Sequence edits to a 66-residue minibinder against a flavin reductase family protein from Pseudonocardiaceae

The target is a flavin reductase family protein, a class of enzymes that typically use a flavin cofactor; the chain modelled here may be one domain of it. MDADTFRHAMAQLAAPLTVLTCYGPSGEPIGLTVNAVCSVSASPPLVAVCLNRSNYSHDMVVAARRVCLHVLEPGQEGLAFHFAKPIDRFAGVSVLHGDAPELGDVRLRILCTPDGVRDGGDHTILLGRVVSVVSPEEGDGGGLVWHRRGPVDARRSA

The starting design is a helical minibinder. GKYDFPGSTPRSREELESALERYPRLRAAFQEFLEENPDATWKDVNAFMSEYVEENPAQFIDNGYD

Computed backbone of the complex, before any changes:
């Protein structure tokens, strides 16, 4: 199966649209848009993130002390595209300084400690042990989803 | 090289060239942009890249890794 056939098939698999942030070895902010994120375990609390080995941020993310996953909400498609851009990912972005760079006003922030890696072929599977979560109480309940090669608003039916 | 914007990534010509190798269609479009805009500034380059990603989001997010 060629890579294009595989990517077309995987487009049917809906996934959260997230921005991953951390600090690099010089204290510089690192960020990238990721949709290969899933829940792994409740006890211990684990998530998995798949990181392309060819991404220039890969080694810095795998080696970070903390990573933060930001699940975006509808209307934040521009933020997802901004962090997917191959240059200037933090230009014009408001960031709170913490254990990782924090982007405000998202559906869910998940602060993790990297807790192991597995070989995923052209990707690394990073396990993240969840340290804390922050979710706004006043959100209207939708998450931003990547499905069929585009952003989708994941709201419950009325 | 160097960039005039705080927090700019990539931070060098080598980092920019490496980033663009992953995106052959973007690299080709960027080359045409530079030929048509020989006086392009970093601000102009950033605007071009932002517009390209907004028009072609799957190229950068498909498989969800960059």
């Amino acid at each position: 199966m060629d890579a294009d056939t595989f990517r077309h098939a995987m487009a049917q698999l809906a996934a959260p649209l997230t921005v991953l942030t951390c600090y690099g070895p010089s204290g510089e902010p690192i960020g990238l848009t990721v949709n290969a994120v899933c829940s792994v375990s409740a006890s211990p609390p684990l998530v998995a993130v798949c990181l392309n080995r060819s991404n220039y941020s890969h080694d810095m993310v795998v080696a970070a002390r903390r990573v933060c996953l930001h699940v975006l909400e509808p209307g934040q498609e521009g933020l997802a595209f901004h962090f997917a851009k191959p240059i200037d990912r933090f230009a014009g972005v408001s960031v709170l300084h913490g254990d990782a760079p924090e982007l405000g006003d998202v559906r869910l922030r998940i602060l993790c400690t990297p807790d192991g890696v597995r070989d995923g072929g052209d990707h690394t599977i990073l396990l993240g042990r969840v340290v804390s979560v922050v979710s706004p109480e006043e959100g209207d309940g939708g998450g931003l989803v990547w499905h069929r090669r585009g952003p989708v608003d994941a709201r419950r039916s009325a | 090289g160097k960039y005039d914007f705080p927090g700019s990534t990539p931070r060098s010509r080598e980092e920019l060239e490496s980033a663009l190798e992953r995106y052959p269609r973007l690299r080709a479009a960027f080359q045409e942009f530079l030929e048509e805009n020989p006086d392009a500034t970093w601000k102009d380059v950033n605007a071009f890249m932002s517009e390209y990603v907004e028009e072609n989001p799957a190229q950068f997010i498909d498989n969800g890794y960059d």

No laboratory measurement stands behind this note: the structures are computed, and each effect is called from a structure prediction model's own judgement of the interface. Whether any of these designs binds in reality is unknown.

In the starting model, three of the binder's helices meet the target. On helix 1, P10 leans on target I87 and R22 rests on N52 while hydrogen-bonding to S54. On helix 3, W42 and M49 cover I87, M49 and V53 contact K85, N46 and S50 hydrogen-bond to K85, and N46 also bonds to D88. On helix 4, P57 sits on F81, A58 on W146 and R149, F60 on A84 and P86, and I61 on T33 and W146. Each variant below is built on the parent, meaning the best design so far.

The first variant carries N63→G, in the loop after helix 4, where N63 only grazes target N35 and A36. Introduced into the parent, N63→G produces a predicted gain in binding to the target, and G63 is carried forward. The backbone of G63 now hydrogen-bonds to N35, and the pose shifts so that binder E14 and E15 reach Y56 and E15 also bonds to the backbone of D88. Glycine's flexibility may help the loop settle this way.

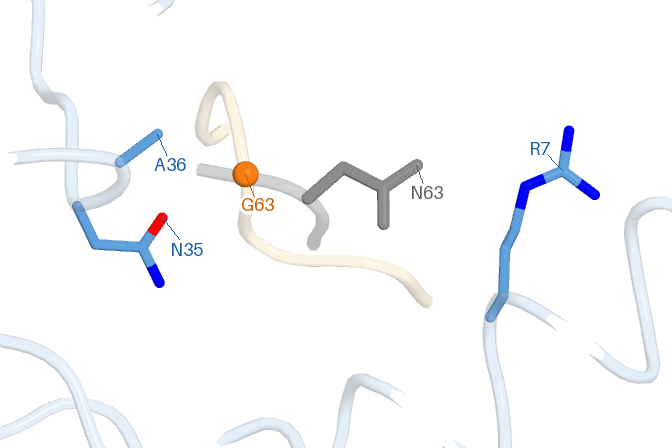
Close-up of N63→G, with the old side chain in gray, the new residue in orange and target residues R7, N35 and A36 in blue. The close-ups each come from a single predicted structure, whose polar contacts are dashed; the text follows the consensus of the predictions, so the two can differ.

The next edit is R11→K, on helix 1, where R11 lies loosely near target E28, P29 and I30. R11→K in the binder, when compared with the parent, produces much looser predicted binding, and the parent stands. K11 holds no steady contact, and the pose shifts, costing E14 and E15 their contacts with Y56 and the bond to D88. Both residues are positively charged, so charge alone does not explain so large a drop.

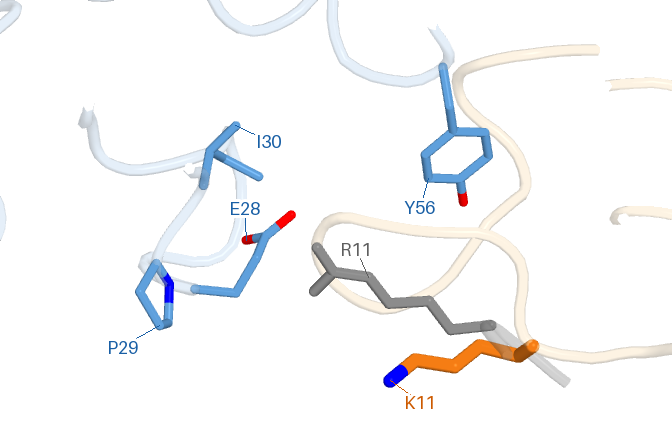
Close-up of R11→K beside target residues E28, P29, I30 and Y56.

The next variant combines E15→F + S18→Y + S50→W. E15 touches Y56 and I87 and bonds to the backbone of D88, though its negative charge lies close to that of D88; S18 touches Y56, and S50 hydrogen-bonds to K85. Binding to the target is what is examined for this variant, and the predicted result is a loss relative to the parent, which is retained. F15 keeps only Y56, Y18 adds contacts with S54 and N55, and W50 spreads over G78, F81, H82 and K85. Extra aromatic surface may not repay the lost polar bonds, but the three edits cannot be separated.

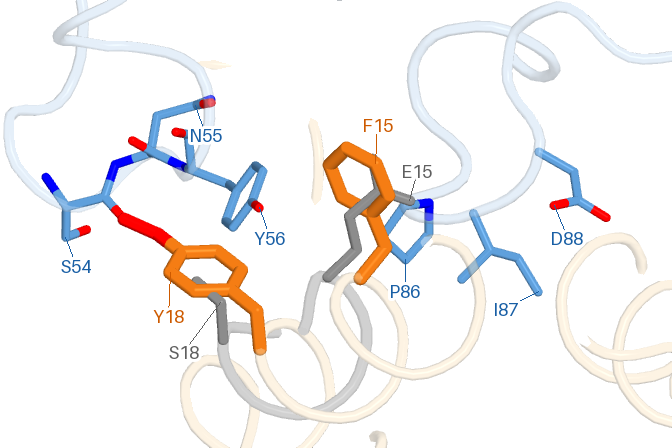
Close-up of E15→F and S18→Y beside target residues S54, N55, Y56, P86, I87 and D88.

D62→L follows, in the loop beyond helix 4. D62 pairs backbone to backbone with target N35, and its side chain bonds to the backbone of N52. Introduced into the parent, D62→L produces no net change in predicted binding, and it is not carried forward. L62 only brushes N35, while R22 picks up Y56 as E14 and E15 let go of it. The acid's polar contacts may therefore matter less than they appear to.

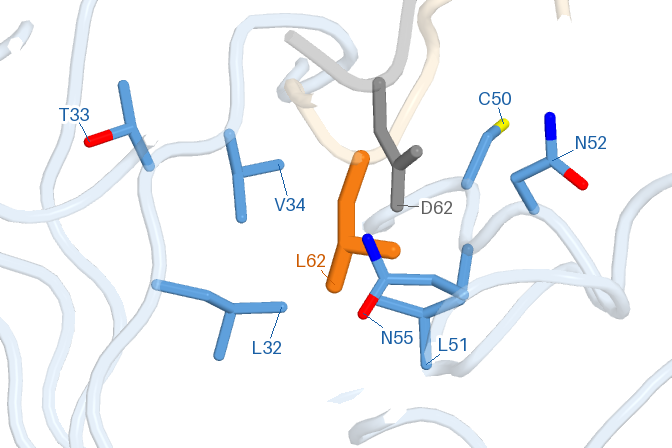
Close-up of D62→L beside target residues L32, T33, V34, C50, L51, N52 and N55.

E15→D + S50→M comes next, altering the same E15 contacts with Y56, I87 and D88 and the S50 bond to K85. The pair, when compared with the parent, produces equivalent predicted binding, and the parent is unchanged. The shorter D15 just reaches P86 and I87, whereas M50 lies against F81, H82 and K85. Greasy contact at 50 may offset the lost polar contacts, though the pair does not show each edit's share.

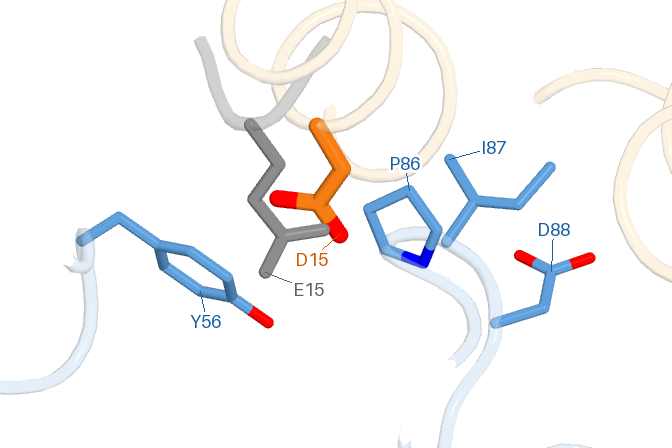
Close-up of E15→D beside target residues Y56, P86, I87 and D88.

A58→P + D62→N alters helix 4, where A58 rests on R149, and the adjoining loop, where D62 contacts N35 and N52. Binding to the target is what is examined for this variant, and the predicted result is a large loss relative to the parent, which stays in place. The model finds no binding arrangement it trusts, so there are no contacts to interpret. Proline cannot supply the usual helix backbone hydrogen bond and is a plausible cause, but it is not tested alone.

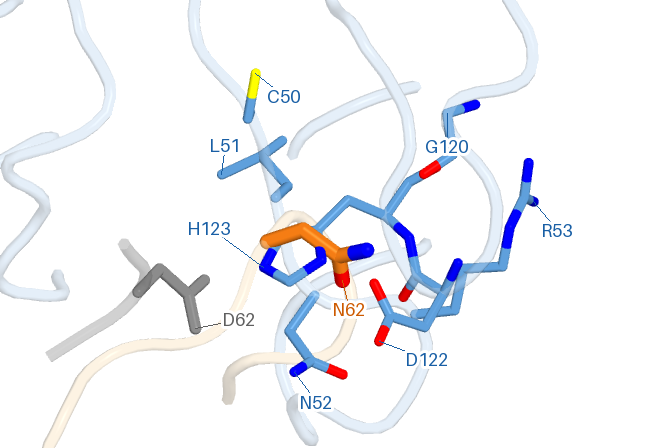
Close-up of D62→N, with the variant laid onto the earlier design's pose, beside target residues C50, L51, N52, R53, G120, D122 and H123.

M49→Q is a single edit on helix 3, where M49 covers target K85, P86 and I87. Introduced into the parent, M49→Q produces a predicted loss in binding to the target and is not kept. Q49 still touches K85 and I87 and bonds to the backbone of I87, but it leaves P86. A polar side chain probably suits this largely greasy contact less well, even with a new hydrogen bond.

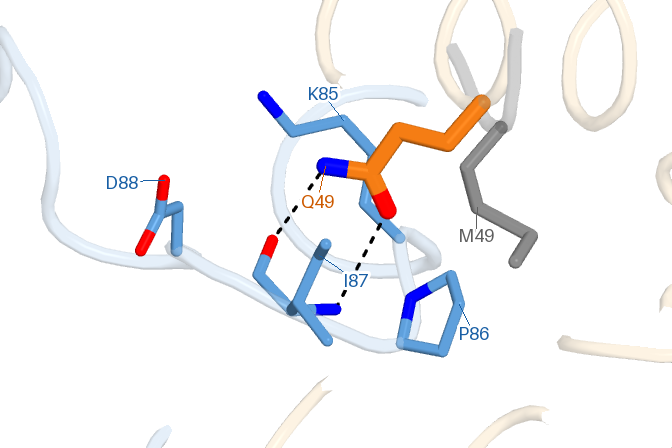
Close-up of M49→Q beside target residues K85, P86, I87 and D88.

R11→I + E15→L + I61→P touches two helices: R11 lies near E28, P29 and I30, E15 contacts Y56, I87 and D88, and I61 fills a space among L17, T33, V34, N35 and W146. The three edits, when compared with the parent, produce far looser predicted binding, and none is carried forward. No trustworthy pose remains. Proline within helix 4 may disturb its backbone, but two charged side chains are lost as well, and the causes cannot be divided.

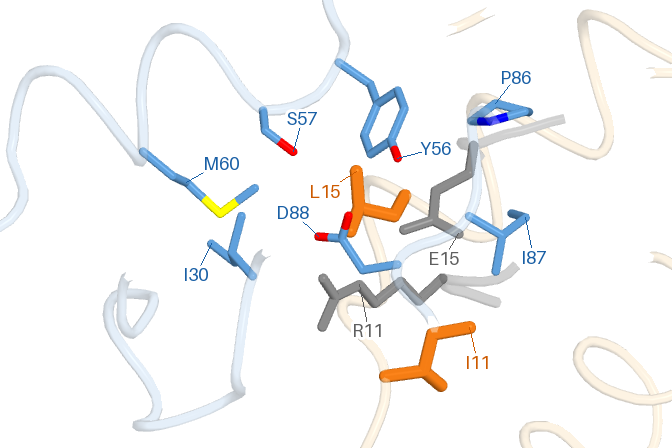
Close-up of R11→I and E15→L beside target residues I30, Y56, S57, M60, P86, I87 and D88.

L16→R + M49→Y + F60→W changes L16, which skims I87, M49, which covers K85, P86 and I87, and F60, which sits on A84 and P86. Binding to the target is what is examined for this variant, and the predicted result is a large loss relative to the parent, which holds. The modelled pose is again unreliable. A charge replacing greasy L16 and added bulk at 49 and 60 are all possible causes.

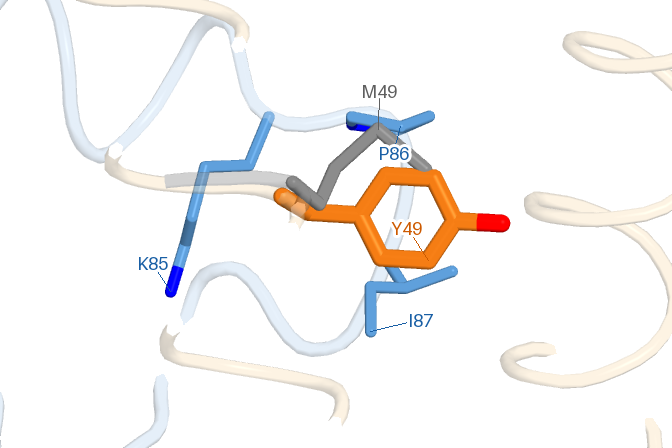
Close-up of M49→Y beside target residues K85, P86 and I87.

E14→A + W42→R + F60→M removes E14's contact and hydrogen bond with Y56, W42's contacts with I87 and D88, and F60's cover over A84 and P86. Introduced into the parent, the trio produces a predicted gain in binding to the target, and all three edits are carried forward. A14 still touches Y56, R42 forms a salt bridge with D88, and M60 sits only lightly on A84 and P86. Elsewhere, R11 pairs with E28 and E15 with R89. Better-matched charges are a likely reason, though no single edit is isolated.

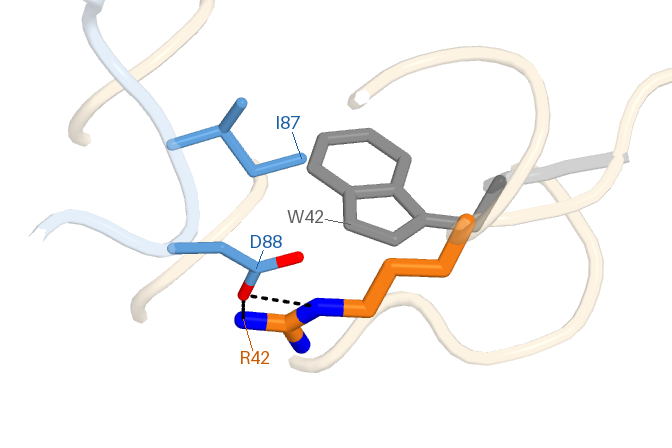
Close-up of W42→R beside target residues I87 and D88.

R11→K is now made in the new parent, where R11 forms a salt bridge with E28 and touches M60 of the target. R11→K in the binder, when compared with the parent, produces equivalent predicted binding, and R11 stays. K11 retains the salt bridge, as its positive charge allows, but leaves M60.

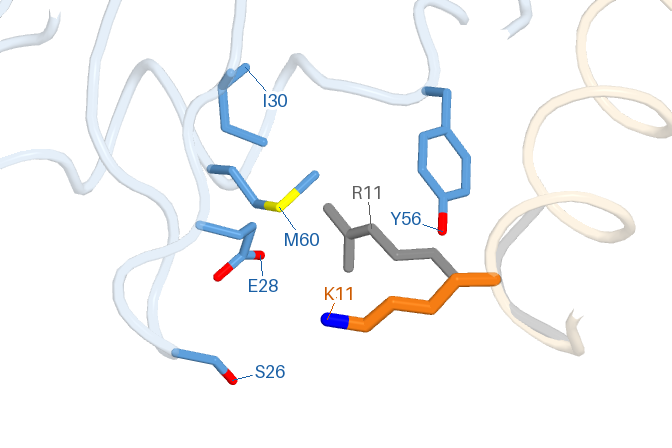
Close-up of R11→K beside target residues S26, E28, I30, Y56 and M60.

S12→N + M49→L pairs S12, which makes no steady contact, with M49, which rests on P86 and I87. Binding to the target is what is examined for this variant, and the predicted result is a gain over the parent; both edits are kept. N12 touches I87 and hydrogen-bonds to D88, and L49 covers K85, P86 and I87. R11 gives up E28 for the backbone of P29. A polar partner for D88 and a greasy one for I87 both fit, but their shares are unknown.

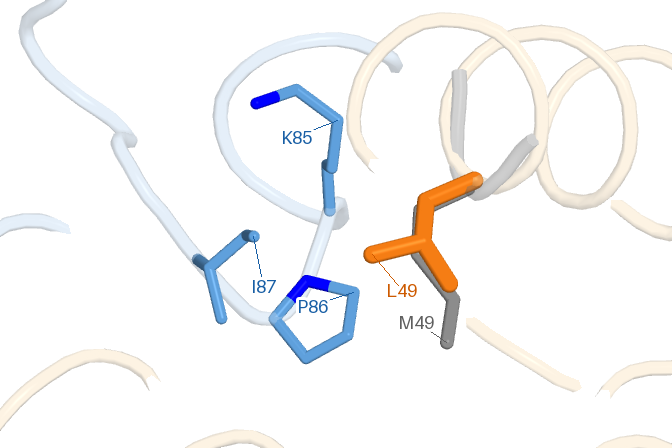
Close-up of M49→L beside target residues K85, P86 and I87.

R11→K + Q59→E alters R11, now bonded to the backbone of P29, and Q59 on helix 4, which has no steady contact. Introduced into the parent, the pair produces no net change in predicted binding, and neither edit is kept. K11 merely grazes Y56 and E59 touches nothing, so the bond to P29 seems to carry little weight.

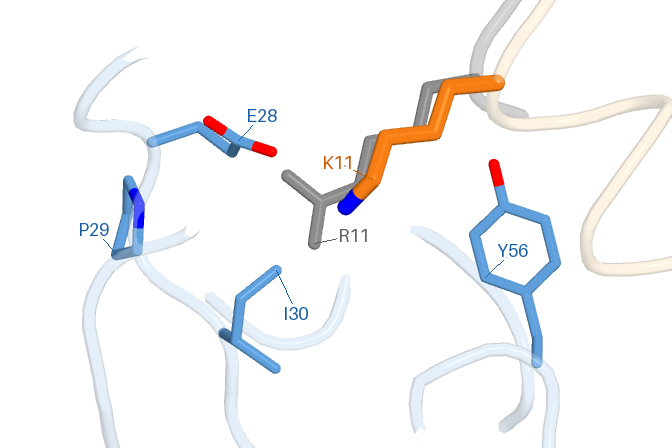
Close-up of R11→K beside target residues E28, P29, I30 and Y56.

R11→E + Y65→Q reverses the charge at 11 and replaces Y65, a tail residue resting on target R7. The pair, when compared with the parent, produces equivalent predicted binding, and the parent is unchanged. E11 only skims Y56, and Q65 lies loosely by D4 and R149. Both positions may be too peripheral to matter much here.

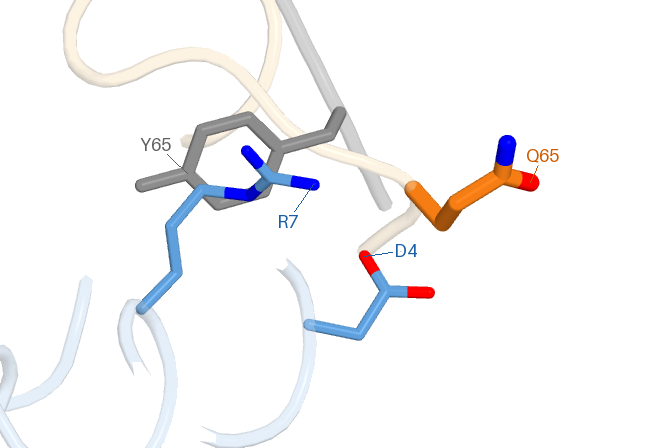
Close-up of Y65→Q beside target residues D4 and R7.

A58→I + I61→L + D66→E changes A58, which sits on R149, I61, which packs among T33, F81, A84 and W146, and D66, which is free of the target. Binding to the target is what is examined for this variant, and the predicted result is a large loss relative to the parent, which is retained. I58 moves onto W146, L61 barely meets N35, and E66 hydrogen-bonds to N52. Bulk at 58 may displace residue 61 from its greasy site, though the edits are not separated.

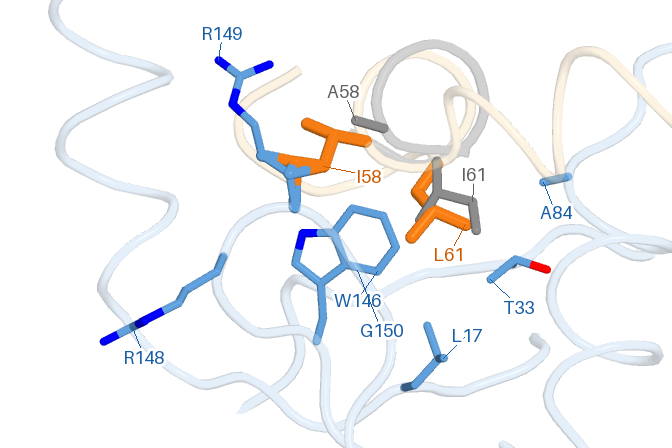
Close-up of A58→I and I61→L beside target residues L17, T33, A84, W146, R148, R149 and G150.

A28→K places a charge on helix 2, where A28 has no target contact. Introduced into the parent, A28→K produces no net change in predicted binding and is not carried forward. K28 also makes no contact, which fits a position facing away from the interface.

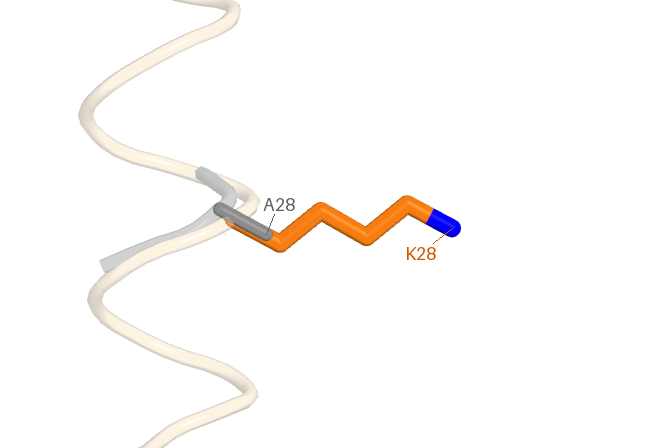
Close-up of A28→K, with no target residue near enough to be drawn.

V45→P + A58→M + I61→F alters V45, which lightly touches I87, along with A58 on R149 and I61 among T33, F81, A84 and W146. The three edits, when compared with the parent, produce far looser predicted binding, and the parent stands. No dependable pose survives. Proline in helix 3 and larger side chains on helix 4 are both plausible causes.

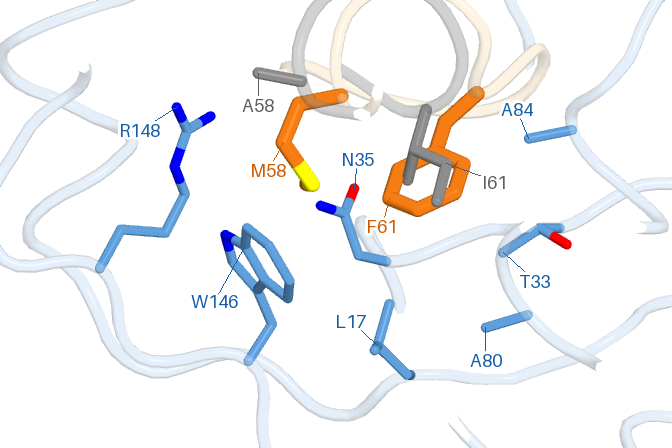
Close-up of A58→M and I61→F beside target residues L17, T33, N35, A80, A84, W146 and R148.

Q59→E is examined alone, at a helix 4 position without target contact. Binding to the target is what is examined for the Q59→E variant, and the predicted result is parity with the parent, so Q59 remains. E59 is equally free of the target, and its added charge appears to find no partner.

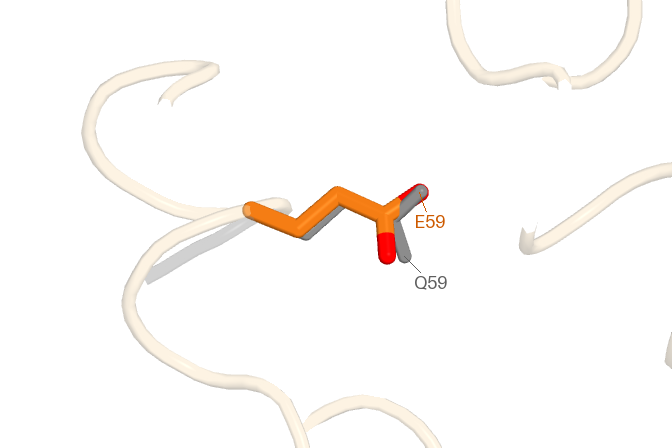
Close-up of Q59→E, with no target residue near enough to be drawn.

The overall best is therefore the parent carrying S12→N, E14→A, W42→R, M49→L, F60→M and N63→G, predicted to bind far better than the starting design, with a confidently modelled interface. GKYDFPGSTPRNRAELESALERYPRLRAAFQEFLEENPDATRKDVNAFLSEYVEENPAQMIDGGYD

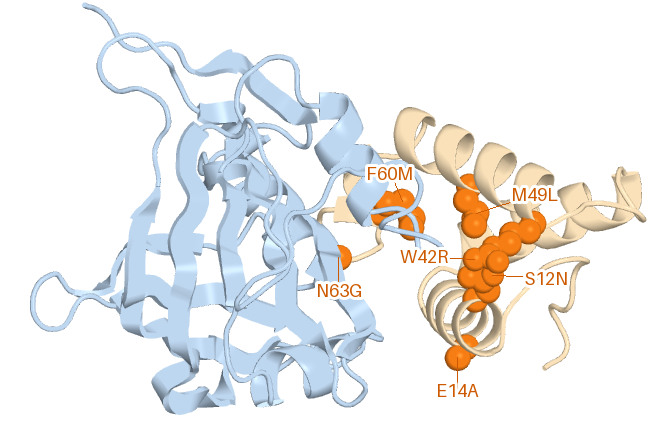
The whole final complex, with the target in pale blue, the binder in pale orange and the side chains that differ from the start as orange spheres.

Taken together, the predictions favor a binder that meets the target loop K85 to R89 with both greasy and charged groups. Position 49 wants a greasy side chain over P86 and I87: glutamine alone is predicted to weaken binding, while leucine appears in a gain shared with N12. Near D88, the favored residues are R42 and N12, and E15 suits neighboring R89, though each arrived or changed partners alongside other edits. On helix 4, I61 fills the greasy site formed by T33, F81, A84 and W146, and small A58 sits beside it; every replacement tried at either position falls in a variant with a large predicted loss, always in company. G63 is the clearest single gain, through its backbone bond to N35. Position 11 depends on context, costly to change in the early parent but tolerant later, and positions 28 and 59 offer little leverage. What to avoid is proline within the helices, present in three variants with large predicted losses though never tested alone, and polar groups over P86 and I87.